# Fitting a nanobody to a helical protein surface

Here is our target, a Haloferacaceae protein containing a glutamyl-tRNA reductase dimerisation domain: MTDLSPDVHAVLTQLLDEAREHVRAGDSETAYELVETGETVTKNKVPAGELKARLLHGWAELPSLVEHDPAVATEYLQSMQRLLDEQSG

And here is our starting binder, a nanobody of 115 residues: EVQLVESGGGLVQAGESLRLSCAASGSVSSSAIMGWYRQPPGKQREGVAAIANFGITVYAESVKGRFAISKANAKNTVYLQMNSLRPEDTAVYYCKVIQGRSAYWGQGTQVTVSS

Modelled complex:
Amino acid sequence: MTDLSPDVHAVLTQLLDEAREHVRAGDSETAYELVETGETVTKNKVPAGELKARLLHGWAELPSLVEHDPAVATEYLQSMQRLLDEQSG
Amino acid sequence: EVQLVESGGGLVQAGESLRLSCAASGSVSSSAIMGWYRQPPGKQREGVAAIANFGITVYAESVKGRFAISKANAKNTVYLQMNSLRPEDTAVYYCKVIQGRSAYWGQGTQVTVSS
Repeated sequence: MTDLSPDVHAVLTQLLDEAREHVRAGDSETAYELVETGETVTKNKVPAGELKARLLHGWAELPSLVEHDPAVATEYLQSMQRLLDEQSG
Repeated sequence: EVQLVESGGGLVQAGESLRLSCAASGSVSSSAIMGWYRQPPGKQREGVAAIANFGITVYAESVKGRFAISKANAKNTVYLQMNSLRPEDTAVYYCKVIQGRSAYWGQGTQVTVSS
């Protein structure tokens, strides 16, 4: 059984939180960059399994949401954070 | 308030190396996400590399294996080591720092790679 590294958990939490803040601020460029970084960290550092698959799906959906429906993007980022916390819990 | 100053750009021949530096002034958290972006002539700015907390690094596919990002926390400085340079790496290179609700850009440094 492979568990998520505490350091990787902390970085993903920061990326989700800061992406949410920049979406709320209307800074879509920085939000896109944080989402892209989060996807790459997930690909490279999250062990194979259900968490990785669900996070990658979430990261892939976010650019369209940030562009077309920022309020939904904010909620989606929060749901990804809850998913991440369930795995550490 | 954070100010960023890039240095280390220049003109080199293909296959050579350069090392870019970005010195940050002001209050920069050790957990800040620091990165390098580049704008090739006539193109939009694109991400090159970033370093997050705990030394976790990410790279664009086009530079993976050739470029290395690193950070010296004691100096508030991020570096980009660029090896095996190609003409398509020609661009203005920008440093960016993201911390919390804030994002800061440097002024850019020109890198030109001739064949």

We number each chain sequentially, without an antibody scheme. None of what follows has been tested at the bench; structures and outcomes alike are model predictions.

The site is mostly helical. The target offers nonpolar side chains at V8, V11, L15, L34 and V41, alongside acidic ones at E18, E21, E29 and E33. Of the nanobody's binding loops, CDR1 meets target Q14, CDR2 covers the area around V11, and CDR3 reaches E18, H22 and L34. Each candidate is built on the current lead, the best design so far, and we begin with the starting sequence in that role.

## The three loops on the helices

Following Q99->R and S102->T in CDR3, the complex shows severely impaired predicted binding. Binder Q99 only grazes target E18, and S102 only grazes H22, yet the model cannot place this candidate with confidence. An arginine near a glutamate sounds attractive, and these slight contacts do not explain the loss.

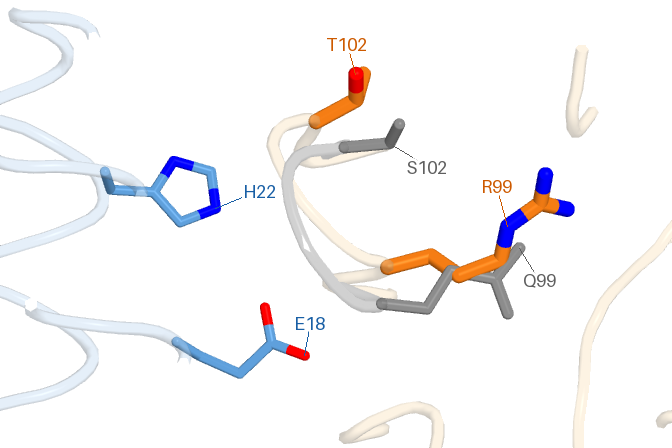
Here are Q99->R and S102->T near target E18 and H22, with old side chains gray, new ones orange and target residues blue. In every panel, a dashed line is a polar contact in that particular model; the text counts only contacts that most of the models share.

The thing to know about F54->Y with V58->Y is that the pair greatly weakens the modelled interaction. In CDR2 of the current lead, F54 rests on target D7, A10 and V11, and V58 on T37, T40 and V41. With the tyrosines, no reliable pose emerges, perhaps because these surfaces cannot accommodate the extra bulk and hydroxyl groups.

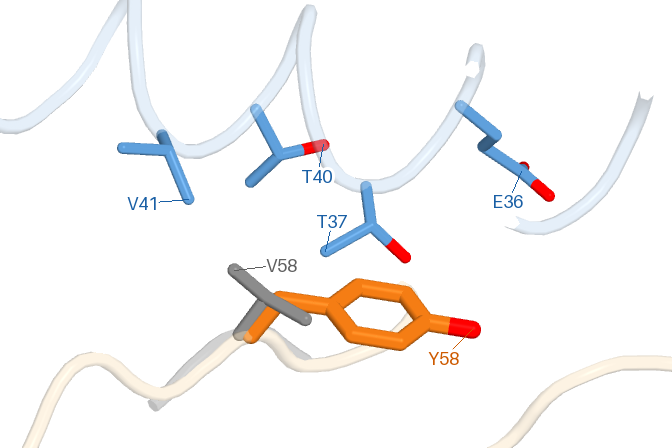
We see V58->Y laid onto the earlier pose, beside target E36, T37, T40 and V41.

With I33->A and G100->T in place, the binder is predicted to fall far below the current lead. Binder I33 lies against target Q14 and L15, while the G100 backbone hydrogen-bonds to E18 and H22; the candidate's placement is uncertain. Alanine offers less packing surface, and threonine may restrict a turn that glycine allows.

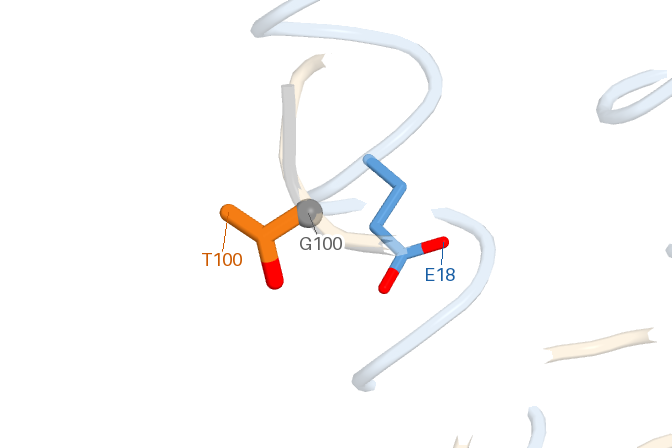
This is G100->T, superimposed on the earlier pose near target E18.

From what the model says, A52->L with F54->G likely enhances binding. Binder A52 hardly reaches target V11, whereas leucine settles against V11, L15 and T37. Glycine gives up the ring's packing and merely brushes D7. Elsewhere, binder R101 gains a salt bridge to target E21, and binder I33 loses target L15. Better coverage of the nonpolar patch plausibly outweighs the losses. We carry both substitutions forward as the current lead.

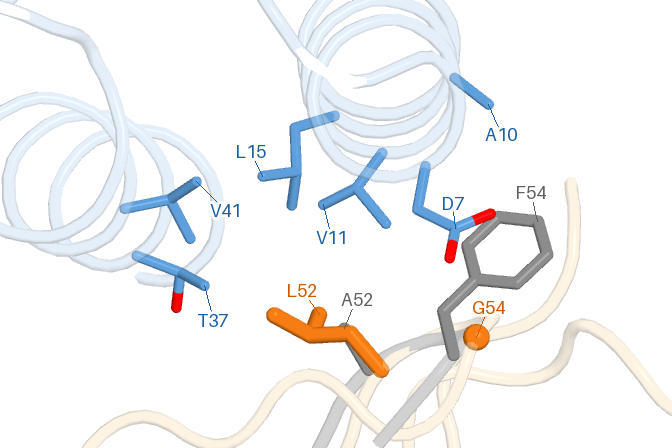
A52->L and F54->G appear among target D7, A10, V11, L15, T37 and V41.

## Around target Q14 and the acidic surface

The predicted affinity conferred by I33->G and N53->T trails that of the current lead by a wide margin. Binder I33 leans on target Q14, and N53 skims V11 and Q14. The candidate has no dependable pose; removing the isoleucine side chain may loosen CDR1, though we cannot separate the two effects.

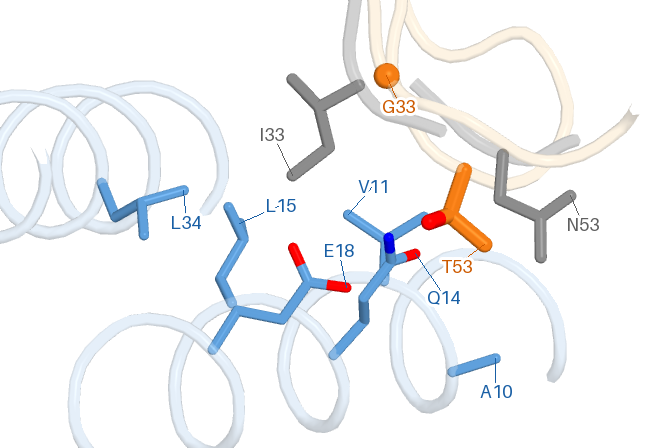
I33->G and N53->T are laid onto the earlier pose, near target V11, Q14 and L15.

Computed binding after I33->P and I98->M is much weaker. The binder's isoleucines cover target Q14 and the T30 and L34 patch, respectively, and without them the model finds no convincing arrangement. Proline constrains the backbone and methionine is more flexible than isoleucine, so either could disturb the fit.

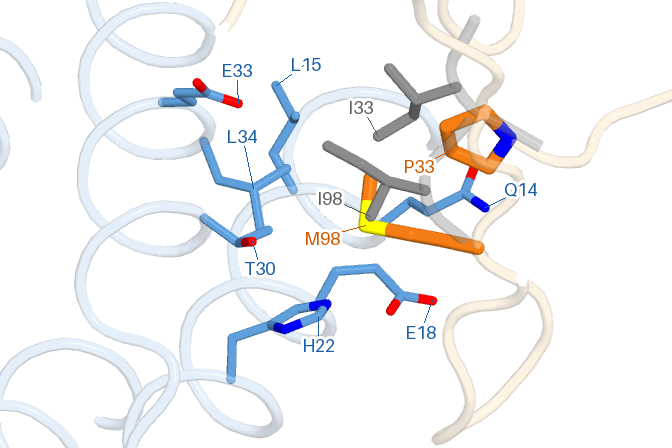
Here we have I33->P and I98->M, with target Q14, L15, T30 and L34.

Following K96->T and I98->T, the modelled complex shows sharply impaired binding. Binder K96 hydrogen-bonds to target T30 and forms a salt bridge with E33; the short, neutral threonine makes no lasting contact. Binder T98 keeps target L34 but loses T30. Gains elsewhere, including a salt bridge from framework R45 to target E33, apparently cannot compensate.

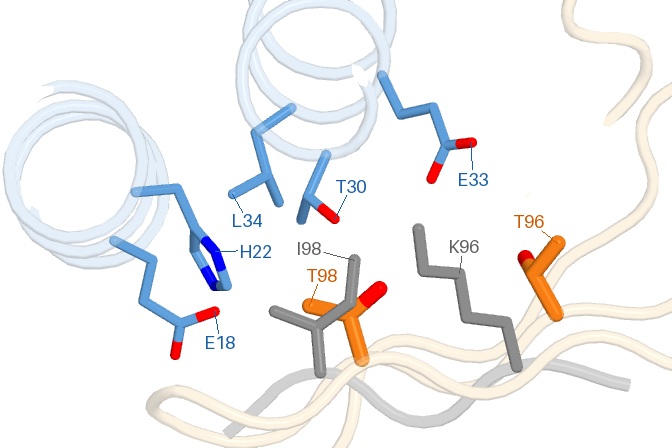
K96->T and I98->T face target T30, E33 and L34.

The thing to know about S31->T with R101->L is that predicted binding drops steeply. Binder position 31 keeps its backbone hydrogen bond to target Q14. L101 still touches target E21 but cannot form the salt bridge, and binder G100 loses its bond to E18. That suggests a positive charge suits this acidic edge, although the substitution is not tested alone.

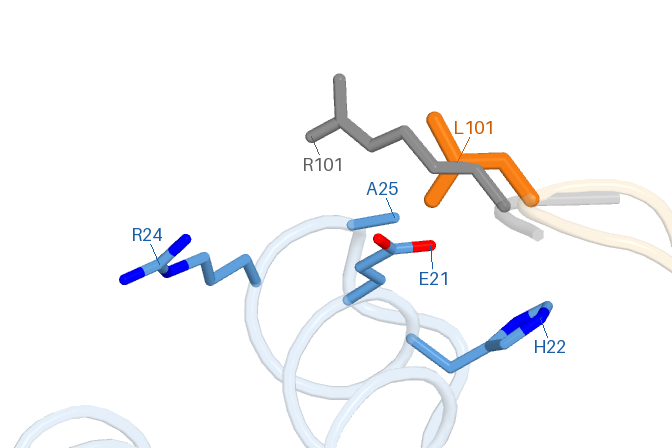
R101->L sits beside target E21, H22, R24 and A25.

## The nonpolar middle: target V11, L15 and L34

With L52->K and N53->Y in place, the binder is expected to underperform the current lead badly. Its docking becomes uncertain. Lysine would bring a charge to where leucine meets target V11, L15 and T37, and burying an unpaired charge is costly. Tyrosine also adds bulk where binder N53 makes only glancing contact.

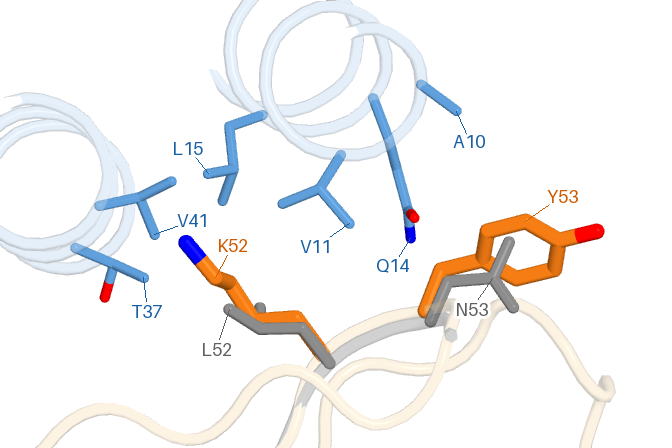
L52->K and N53->Y are overlaid on the earlier pose, with target V11, Q14, L15 and T37.

From what the model says, S31->T with L52->G likely diminishes binding. The nanobody adopts a different pose: T31 trades the bond to target Q14 for a faint touch on E61, and G52 just reaches target E61 and Y76. We can infer that leucine helps hold this binder on its original patch.

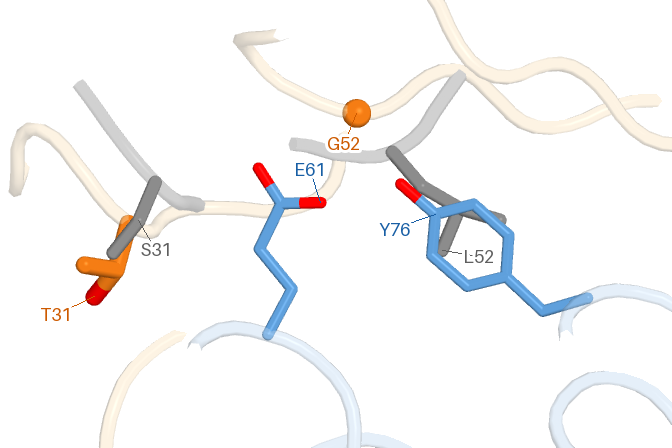
S31->T and L52->G appear near target E61 and Y76, with the old binder laid onto the new pose.

The computed affinity with I33->L and I98->L lags far behind that of the current lead. We get no trustworthy replacement for the contacts with target Q14, T30 and L34. Notice that leucine matches isoleucine in size and differs in branching, so shape may matter at one or both positions.

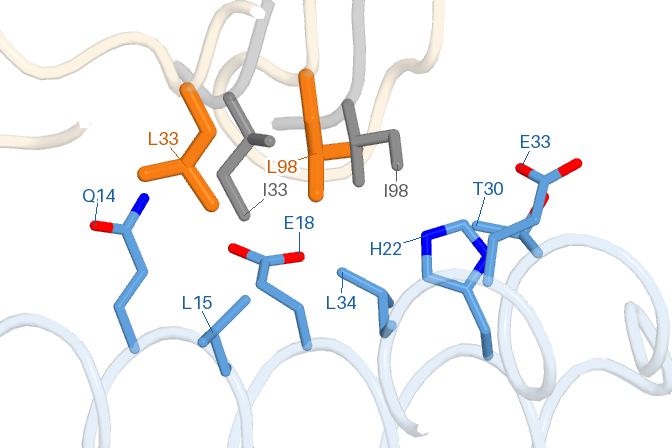
This view shows I33->L and I98->L with target Q14, L15, T30 and L34.

Binding after L52->I and I98->Y is predicted to be weaker. Binder Y98 retains target T30 and L34 and adds hydrogen bonds to E18 and H22, but I52 holds only V11. The pose shifts, making new contacts with target E36, N44 and K45 while CDR1 lets go of Q14. Extra hydrogen bonds, then, need not mean a better overall fit.

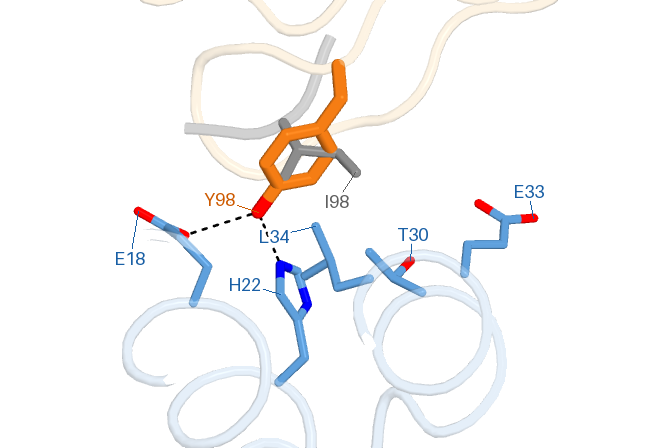
I98->Y is shown with target E18, H22, T30, E33 and L34.

Following L52->F and I98->E, the complex shows greatly impaired computed binding. Binder F52 keeps target V11 and L15 and exchanges T37 for V41. Binder E98 touches L34 and hydrogen-bonds to H22, but puts its negative charge close to target E18. Binder K96 and G100 also lose their bonds to T30 and H22, respectively. Repulsion is a plausible contributor.

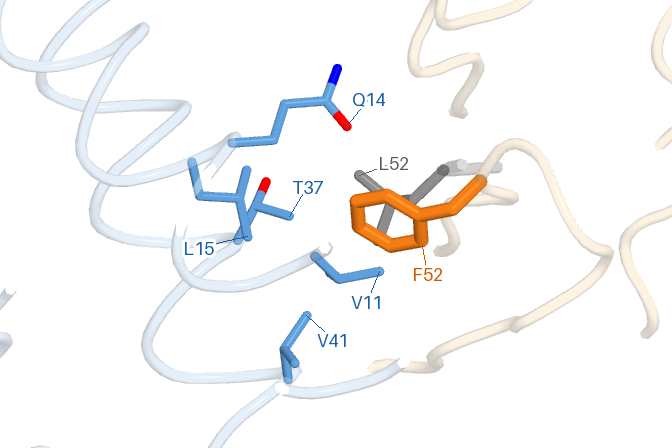
Here is L52->F among target V11, Q14, L15, T37 and V41.

## CDR2 and the rim of the site

The thing to know about I56->L with R101->H is that the predicted interaction becomes far weaker. Binder I56 nestles against target D7, V8 and V11, and R101 pairs with E21. The candidate cannot be placed reliably. Altered branching could spoil the packing, and histidine, mostly uncharged at neutral pH, is a poor salt-bridge partner.

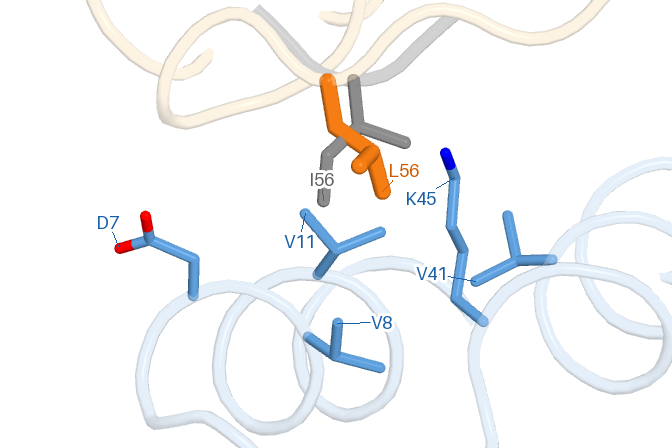
I56->L appears with target D7, V8, V11, V41 and K45.

With I56->S and V58->L in place, the modelled binder falls far short of the current lead. No clear pose remains. Serine likely strips nonpolar cover from target V8 and V11, while leucine may be too long where binder V58 meets T40.

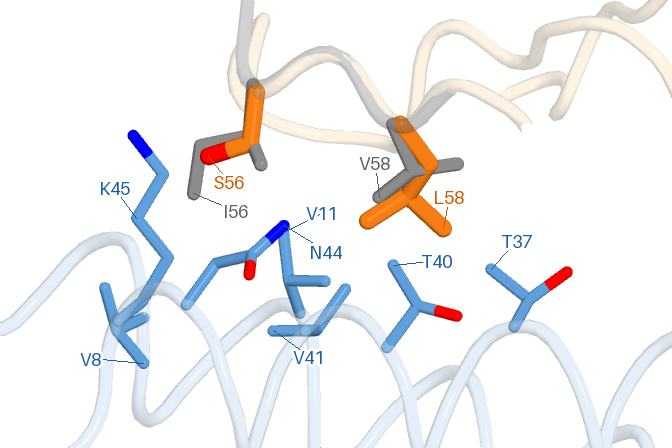
I56->S and V58->L are set onto the earlier pose, near target V8, V11, T40 and V41.

From what the model says, S31->N with I33->F likely diminishes binding a great deal. Both original CDR1 residues engage target Q14, and the candidate's position is unresolved. The aromatic ring may crowd that spot, but smaller residues at 33 also appear in poor candidates, so bulk alone is no general explanation.

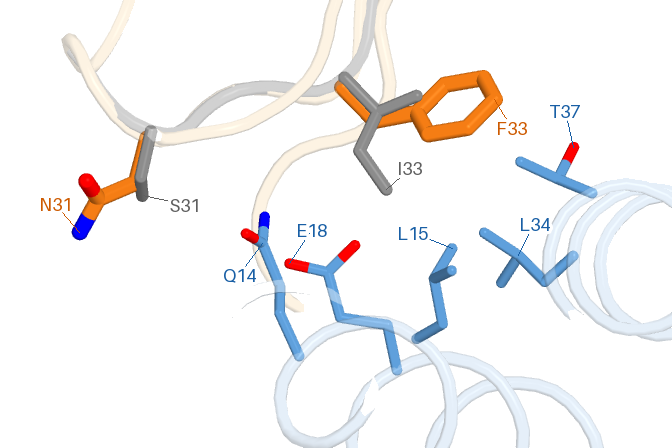
We see S31->N and I33->F beside target Q14, L15 and E18.

The predicted affinity conferred by G54->F and Y59->S exceeds that of the current lead. Where glycine scarcely meets target D7, the restored phenylalanine covers D7, A10 and V11, now alongside binder L52. Binder Y59 only brushes target T40, and serine makes no stable contact. The recovered packing is a likely reason, though serine's effect is not isolated. Both substitutions go forward.

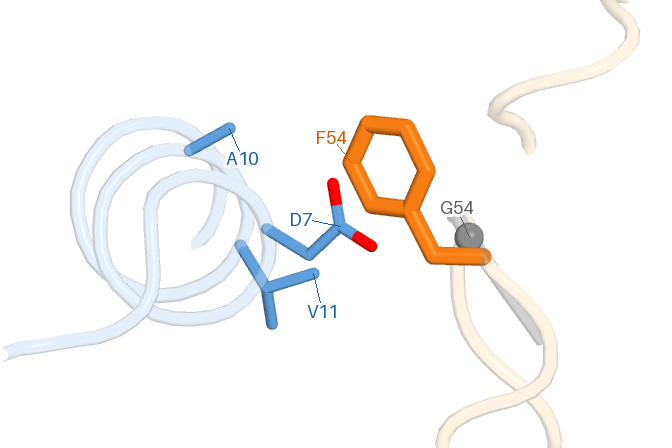
G54->F is shown against target D7, A10 and V11.

Binding after L52->S and V58->I is expected to be much weaker. The model settles on no firm pose. Small, polar serine is unlikely to replace leucine against target V11, L15 and T37, and isoleucine adds bulk by T40. We keep the current lead.

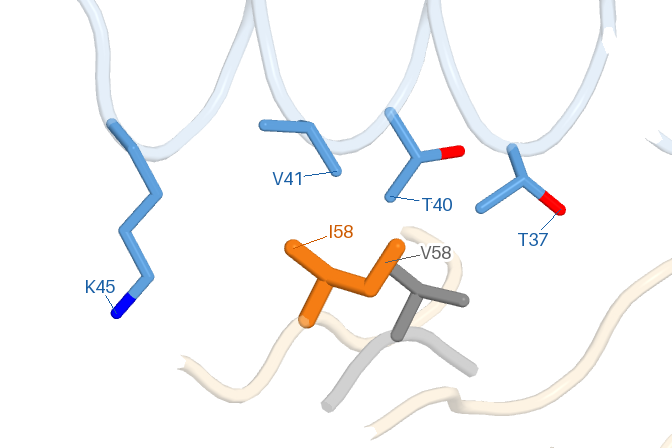
V58->I is laid onto the earlier pose, beside target T37, T40, V41 and K45.

## The whole interface

Our best design carries A52->L and Y59->S, with F54 removed and then restored, and its predicted binding is far better than the start's.

Here is its sequence: EVQLVESGGGLVQAGESLRLSCAASGSVSSSAIMGWYRQPPGKQREGVAAILNFGITVSAESVKGRFAISKANAKNTVYLQMNSLRPEDTAVYYCKVIQGRSAYWGQGTQVTVSS

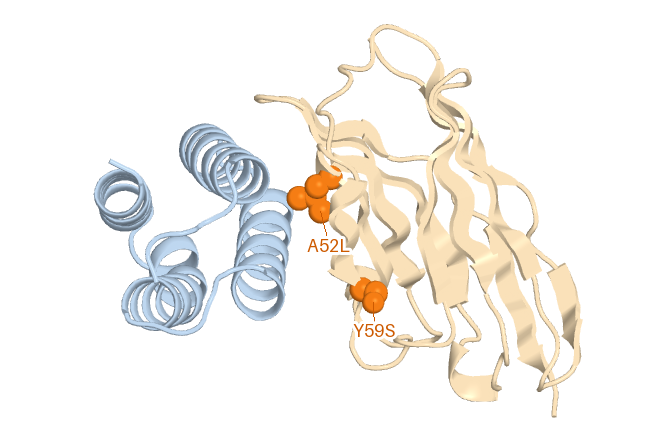
In the whole complex, the target is pale blue and the binder pale orange, with A52->L and Y59->S as orange spheres.

So what does this target want? The predictions favor a nonpolar CDR2: leucine at 52 against target V11, L15 and T37, phenylalanine at 54 over D7, A10 and V11, and compact, branched I56 and V58 alongside. In CDR1, they favor I33 and the backbone of residue 31 against target Q14.

In CDR3, they favor I98 on target T30 and L34, and glycine at 100 with its backbone bonded to E18 and H22. Positive side chains suit the acidic surface: binder K96, R101 and framework R45 pair with target E33, E21 and E29, respectively, while binder Y37 rests on E33.

The predictions argue against small or polar residues at binder position 52, a negative charge near target E18, and giving up the salt bridges. Because substitutions come in pairs here, these remain inferences, but even conservative changes at binder positions 33, 56, 58 and 98 deserve caution.